# Mutating a nanobody against a Pseudoalteromonas FabZ family protein

A helical glutamine of the target stood out at this site, because much of the nanobody's CDR2 contact gathered around that one residue. The target was a 3-hydroxyacyl-ACP dehydratase FabZ family protein from Pseudoalteromonas. Every structure and binding effect described here was computed, not measured.

Target sequence: MNIEYNQLIDRIIEHNSLDAIVCESEVPERAPIFEGHFPGNPIIPGVILIEMMAQAGGYIHMLSKNFEEMAYLATVRSAKFRSFVTPNQVLTIRSKIAHHGDGYLICKAKIYDATGAVVADSELMLKLQRFANEQMRSHIKNIALQAGWKGHDL

Starting nanobody: QVKLQESGGGLVQPGESLTLSCAVSVRNSIFSLMGWYRQAPGKQREMVASILSSGSTEYLDSVKGRFTVSRDNTKNTVKLQMNSLKPEDTAIYYCNAQNIRIVRIFDYWGQGTQVTVSS

The predicted pose of the binder on its target:
């Protein structure tokens, strides 16, 4: 992950259905945020874990619809932080669409550490909106391609 | 904090040229999209020109062929070359920079610089 650029998903591992995704992300040894959170005890802030789960949920819809709409994190309905997330590990993020409403999604997600333990989970509302222009759409598609999306349904 | 500083505005005669420049205070960051908007008195703000980090550009139809946008990704600067200026180009010109990410857009604006084309 690159926290400074808000790029929190490194790899899209699995998108075999229209309503679920598996992603991976590596927690770096060093990042500027760890200087303040906390000195001598680096821990990923819970808001970054929420954003990570939101990005996974956004990918479900955008990949399956070939980026017809952009997803925006609108509401955190619930979030639980079960364990501290420290540097130098690979996280697995699983997200599914629990409900697809008119212009929005409800996504449920879990983050797993390298041992397979759940470190965080959430229920998020993502608002759906058409891209403002093709430049924005193509930029977002390129981020997904860099994360290993093949440009077609898996 | 991200701060945008415009320069190069002023008063010119019709047919003359101006170059607007915008510098961004953040190091080691490449914005997804940079560009220029303008707002004339009593009008809505409109996009004039935009440029992706890849170099792809987009222009307002009324400025195509007269205006050219460019950027330097290493210096985090964006420039607008305005040729063949017309009185209708009179406006406050705003620098804009965006980081476009999955589920989030970060949007930054300059204070604006006045361009006046006398009739």
């Amino acid at each position: 992950m690159n926290i400074e650029y808000n790029q929190l998903i490194d790899r899209i591992i699995e998108h075999n259905s229209l309503d679920a995704i598996v992603c991976e992300s590596e927690v770096p040894e060093r990042a500027p945020i760890f200087e303040g959170h906390f000195p001598g005890n680096p821990i990923i802030p819970g808001v970054i874990l929420i954003e990570m789960m939101a990005q996974a949920g956004g990918y479900i819809h955008m990949l399956s619809k070939n980026f017809e709409e952009m997803a925006y994190l609108a509401t955190v309905r619930s979030a639980k932080f079960r364990s501290f997330v420290t540097p130098n590990q690979v996280l697995t993020i699983r997200s599914k669409i629990a409900h697809h409403g008119d212009g929005y999604l409800i996504c449920k997600a879990k983050i797993y550490d390298a041992t397979g333990a759940v470190v965080a989970d959430s229920e998020l509302m993502l608002k759906l909106q058409r891209f403002a222009n093709e430049q924005m759409r193509s930029h977002i598609k390129n981020i997904a391609l860099q994360a290993g999306w093949k440009g077609h349904d898996l | 904090q991200v701060k945008l500083q415009e320069s190069g505005g002023g008063l010119v005669q019709p047919g003359e040229s101006l170059t607007l420049s915008c510098a961004v205070s953040v190091r080691n960051s490449i914005f997804s999209l940079m560009g220029w908007y303008r707002q004339a008195p009593g009008k809505q703000r409109e996009m004039v020109a935009s440029i992706l980090s890849s170099g792809s550009t987009e222009y307002l139809d009324s400025v195509k062929g007269r205006f050219t946008v460019s950027r330097d990704n290493t210096k985090n600067t964006v420039k607008l070359q305005m040729n063949s200026l017309k009185p209708e180009d009179t406006a406050i010109y705003y620098c804009n920079a965006q980081n476009i990410r999955i589920v989030r857009i970060f949007d930054y604006w300059g204070q604006g610089t006045q361009v006046t084309v006398s009739s």

Numbering ran sequentially along each chain, with no antibody scheme. The glutamine was target Gln135, and the nanobody's CDR1 lay beside target Tyr5 and His139. CDR3 reached across helical residues such as Glu51, Gln55 and Ile140 to a strand running from Met70 to Leu73. Each variant was made from the best design so far, called the template, and compared with it.

## R101H

Arg101 in CDR3 hydrogen-bonded to the backbone of target Tyr5 and rested against Tyr5 and Asn6. Its replacement by histidine was predicted to be beneficial, and this variant became the template.

His101 kept the hydrogen bond and the Asn6 contact but no longer packed against Tyr5. Elsewhere, nanobody Leu33 gained contact with target Gln135, while nanobody Ile102 lost target Met62. A compact ring may have provided the same hydrogen bond with less flexibility to give up than arginine.

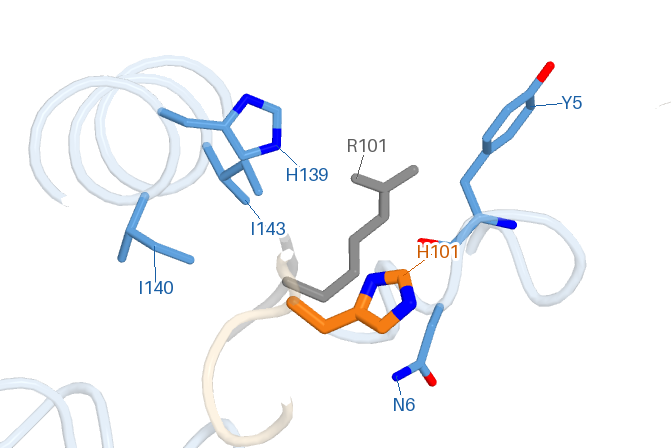
R101H beside target Tyr5, Asn6 and His139, with the old side chain in gray, the new one in orange and target residues in blue. Here and below, any dashes link polar atoms that lie close in one sampled model; only those that persist from model to model count as bonds in the text.

## V103T

Val103 in CDR3 sat against target Ala54, Gln55, Ala71 and Leu73, and its backbone hydrogen-bonded to that of Leu73. With threonine here, the variant came out far behind in the prediction.

No reliable binding pose emerged. Threonine has nearly the shape of valine but trades a methyl for a hydroxyl, which was probably costly to bury among the alanines and leucine.

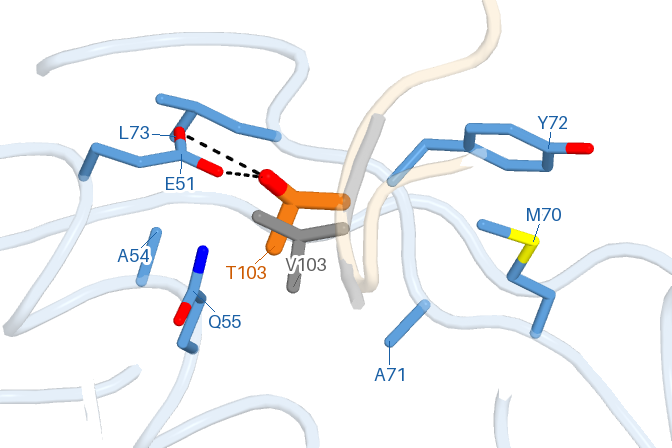
V103T with target Ala54, Gln55, Ala71 and Leu73.

## V103Q

The same valine, lodged between the target's Ala54 helix and Leu73 strand, was changed to glutamine. The mutation was computed to be strongly unfavorable.

The nanobody could not be placed with confidence. Glutamine is both longer and more polar than valine, and either property could have been a poor match for a small, largely apolar recess.

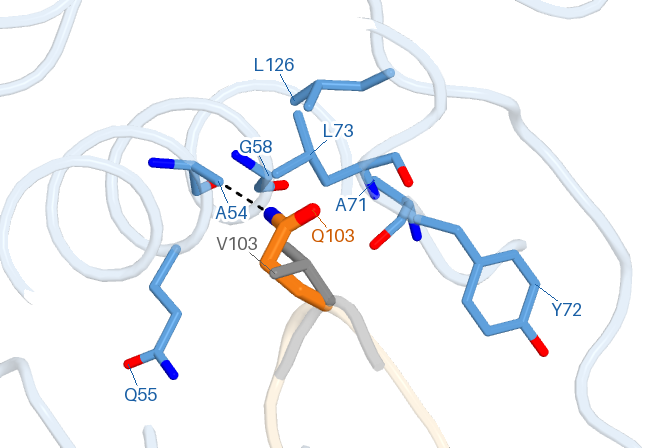
V103Q among target Ala54, Gln55, Gly58, Ala71 and Leu73.

## E58K

Nanobody Glu58, in the CDR2 region, leaned on target Gln135. Reversing its charge with lysine made the modelled interaction much weaker.

The complex had no well-defined arrangement. Since Gln135 is neutral and Glu58 had made no salt bridge to the target, the contacts did not explain so large an effect.

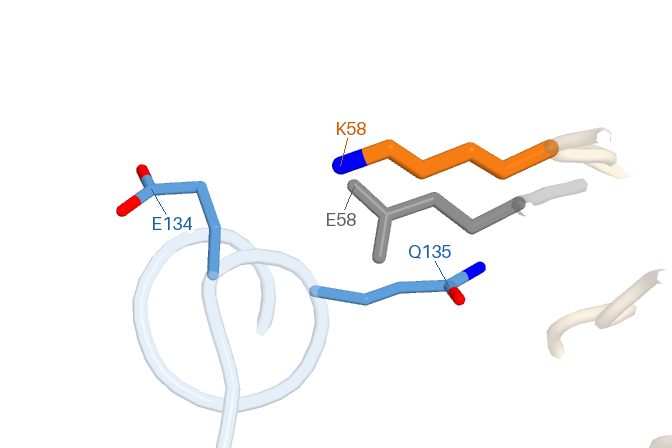
E58K near target Glu134 and Gln135.

## I102L

Ile102 in CDR3 nestled among target Gln55, Tyr59, Ile140 and Ile143. Leucine in its place was predicted to be highly deleterious.

No dependable pose was found. The two side chains are alike in size and hydrophobicity, so shape was the likely issue: isoleucine branches next to the backbone, whereas leucine branches one carbon farther out.

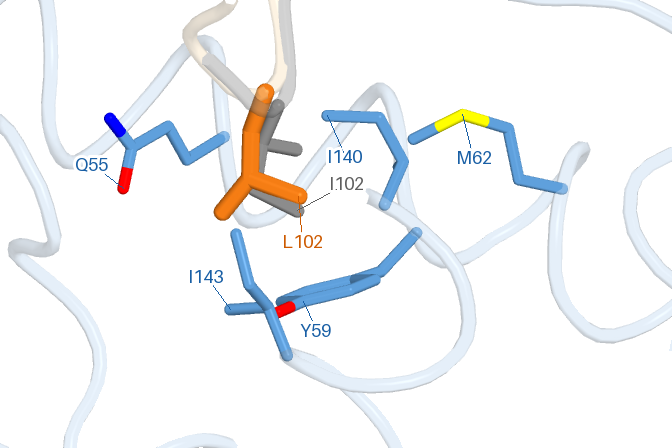
I102L surrounded by target Gln55, Tyr59, Met62, Ile140 and Ile143.

## L52K

Leu52 in CDR2 lay against target Gln135 and was mutated to lysine. The prediction put this variant well behind the template.

Its position on the target was left uncertain. A flexible, charged chain plausibly made a poorer cover for this helix surface than an apolar leucine.

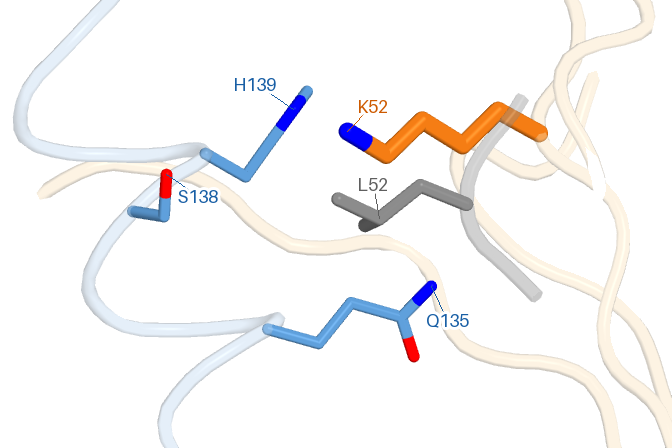
L52K next to target Gln135, Ser138 and His139.

## S56D + I105V

Ser56 in CDR2 made a backbone hydrogen bond to target Gln135, and Ile105 in CDR3 contacted target Met70, Tyr72 and Met136. With aspartate and valine introduced together, the modelled interaction became much stronger. Both mutations were carried forward in the new template.

Asp56 only grazed Gln135, while Val105 kept all the partners of the isoleucine. The smaller side chain may have fitted that hydrophobic patch more comfortably, or the added negative charge may have helped. Neither mutation was tried alone, so the credit could not be assigned.

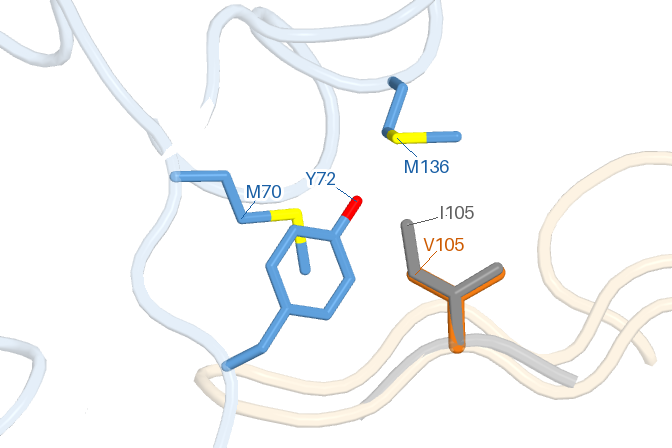
I105V against target Met70, Tyr72 and Met136.

## L52H + V103L

In this template, nanobody Leu52 touched target Gln135 and His139. Nanobody Val103 touched target Ala54, Gln55, Ala71, Tyr72 and Leu73 and retained its backbone bond to Leu73. Changing them to histidine and leucine, respectively, was computed to be very unfavorable.

The prediction did not settle on a trustworthy complex. Leucine may have been too large for the valine's recess, and histidine too polar for position 52, but the pair could not separate these explanations.

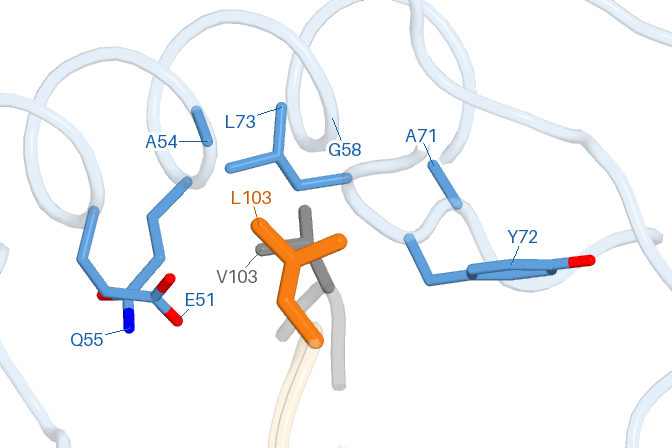
V103L with target Ala54, Gln55, Ala71, Tyr72 and Leu73.

## V103F

Nanobody Val103, still held against target Ala54, Gln55 and the Ala71 to Leu73 strand, was replaced by phenylalanine. The modelled interaction weakened sharply.

No convincing pose was obtained. The ring kept the position hydrophobic but probably needed far more room than the helix and strand allowed.

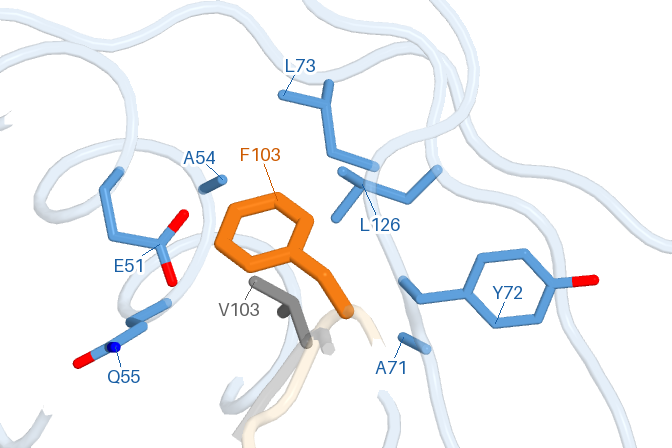
V103F near target Ala54, Gln55, Leu73 and Leu126.

## S29N

Ser29 in CDR1 had no persistent contact with the target. Asparagine there was predicted to be neutral, and the template kept its serine.

Asn29 formed no lasting contact either. Exchanging small polar residues at the edge of the interface apparently changed little.

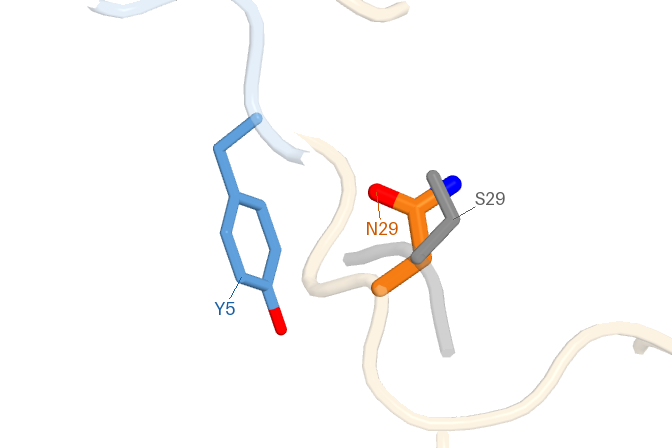
S29N with target Tyr5.

## D56A + I102D

Nanobody Asp56 brushed target Gln135, while nanobody Ile102 sat among target Gln55, Tyr59, Met62, Ile140 and Ile143. The variant with alanine at 56 and aspartate at 102 fell far behind in the prediction.

It yielded no credible binding mode. Burying a carboxylate in a mostly hydrophobic pocket seemed the likelier cause, although a contribution from D56A could not be excluded.

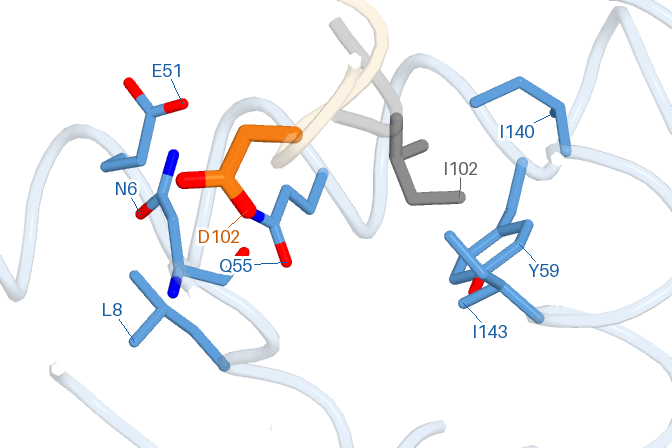
I102D, with the variant laid onto the earlier design's pose, among target Gln55, Tyr59, Ile140 and Ile143.

## V103I

Isoleucine added a single carbon to nanobody Val103, which contacted target Ala54, Gln55, Ala71, Tyr72 and Leu73 and was hydrogen-bonded to the Leu73 backbone. The mutation was predicted to be strongly deleterious.

Ile103 still touched Ala54, Gln55 and Ala71 and newly reached target Glu51. However, it lost Tyr72, Leu73 and the backbone hydrogen bond, suggesting that the extra bulk pushed the loop off the strand. Taken with the other substitutions here, this pointed to a recess that required both small size and apolar character.

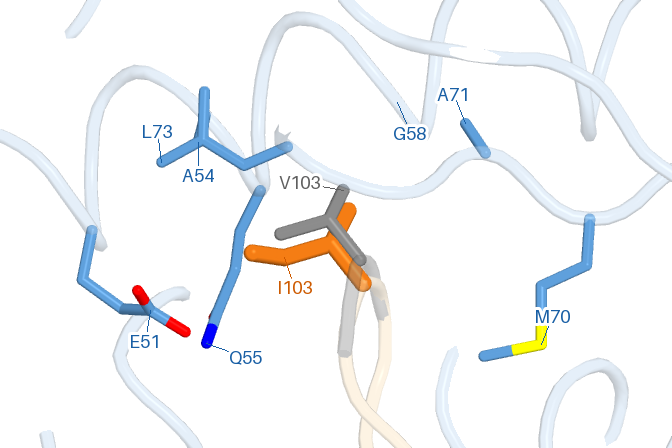
V103I with target Glu51, Ala54, Gln55, Ala71 and Leu73.

## S32R

Ser32 in CDR1 lay against target His139 and hydrogen-bonded to it. Arginine at this position was computed to be markedly unfavorable.

The nanobody had no reliable placement. A long, charged side chain probably could not reproduce the close approach of the serine hydroxyl to the histidine.

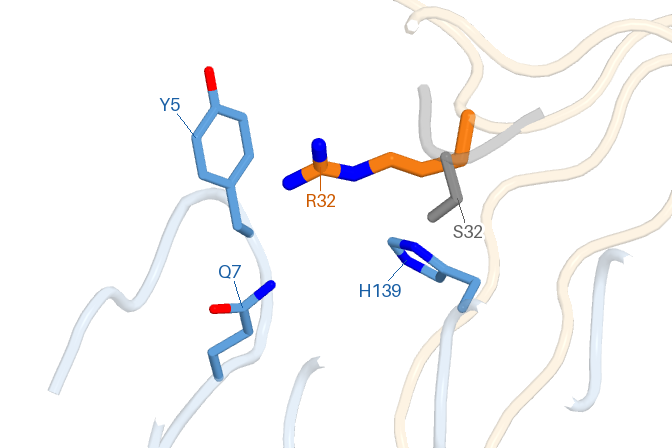
S32R near target Tyr5, Gln7 and His139.

## S32Q

The same serine, the hydrogen-bonding partner of target His139, was changed to glutamine. This variant came out behind in the prediction, though by less than the arginine variant.

Gln32 still touched His139 but lost the hydrogen bond. Nanobody His101 gained a hydrogen bond to target Asn6, and nanobody Val103 lost contact with target Tyr72. Both substitutions at 32 suggested that a polar group had to sit on a short side chain to suit His139.

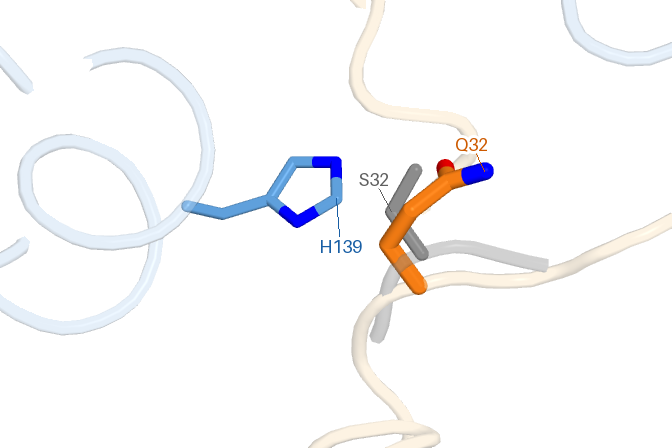
S32Q beside target His139.

## F31P

Phe31 in CDR1 made no consistent contact with the target. Proline in its place was computed to be favorable, and the mutation was kept.

Pro31 also stayed clear of the target, but nanobody Asn28 now packed against target Glu4, and nanobody Ser29 against target Tyr5. Proline restricts the backbone and may have held CDR1 in a shape that brought these neighbors closer.

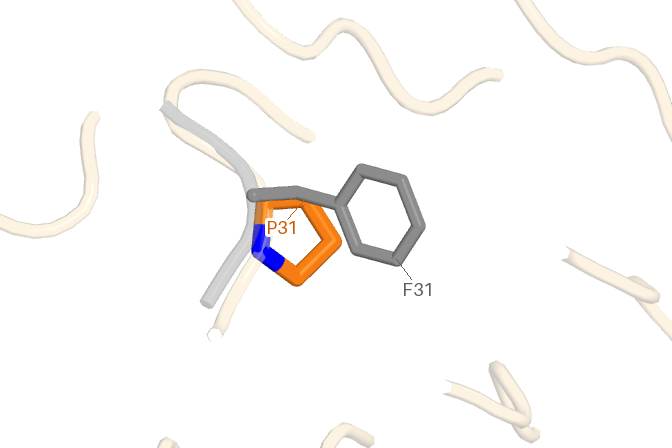
F31P, with no target residue close enough to be drawn.

## The resulting design

The best design overall combined F31P + S56D + R101H + I105V. It came out far ahead of the starting nanobody in the prediction, with moderate confidence in the modelled interface. In this model, nanobody His101 hydrogen-bonded to target Asn6, and the backbone of nanobody Asp56 to target Gln135.

Final nanobody: QVKLQESGGGLVQPGESLTLSCAVSVRNSIPSLMGWYRQAPGKQREMVASILSSGDTEYLDSVKGRFTVSRDNTKNTVKLQMNSLKPEDTAIYYCNAQNIHIVRVFDYWGQGTQVTVSS

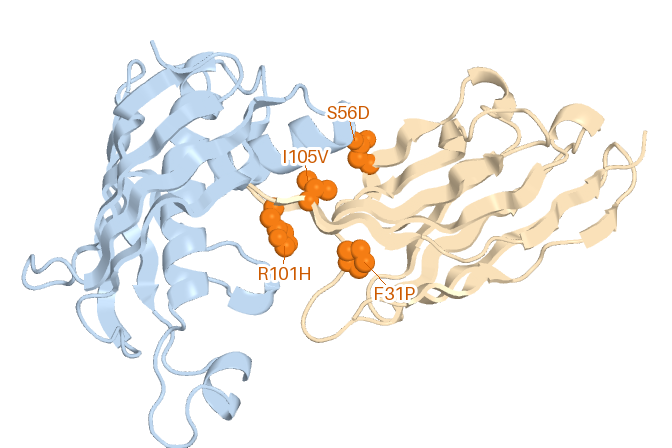
The whole final complex, with the target in pale blue, the nanobody in pale orange and the side chains that differ from the start as orange spheres.

## What the predictions favored

The predictions favored a closely fitted, hydrophobic CDR3. Position 103 called for valine, small and apolar, with its backbone paired to target Leu73. Position 102 called for isoleucine against target Tyr59, Ile140 and Ile143. Histidine was preferred to arginine at 101, and valine at 105, on target Met70, Tyr72 and Met136, was favored in combination with Asp56. Nanobody Ile100 against target Met136, His139 and Ile140, and the salt bridge from nanobody Arg104 to target Glu51, also remained in the interface but were never varied.

Outside CDR3, the models preferred a short hydrogen-bonding serine at 32 for target His139, leucine at 52 and glutamate at 58 around target Gln135, and proline at 31 away from the contact surface. They argued against added bulk or polarity at 103, altered branching and probably charge at 102, long side chains at 32, and lysine at 52 or 58.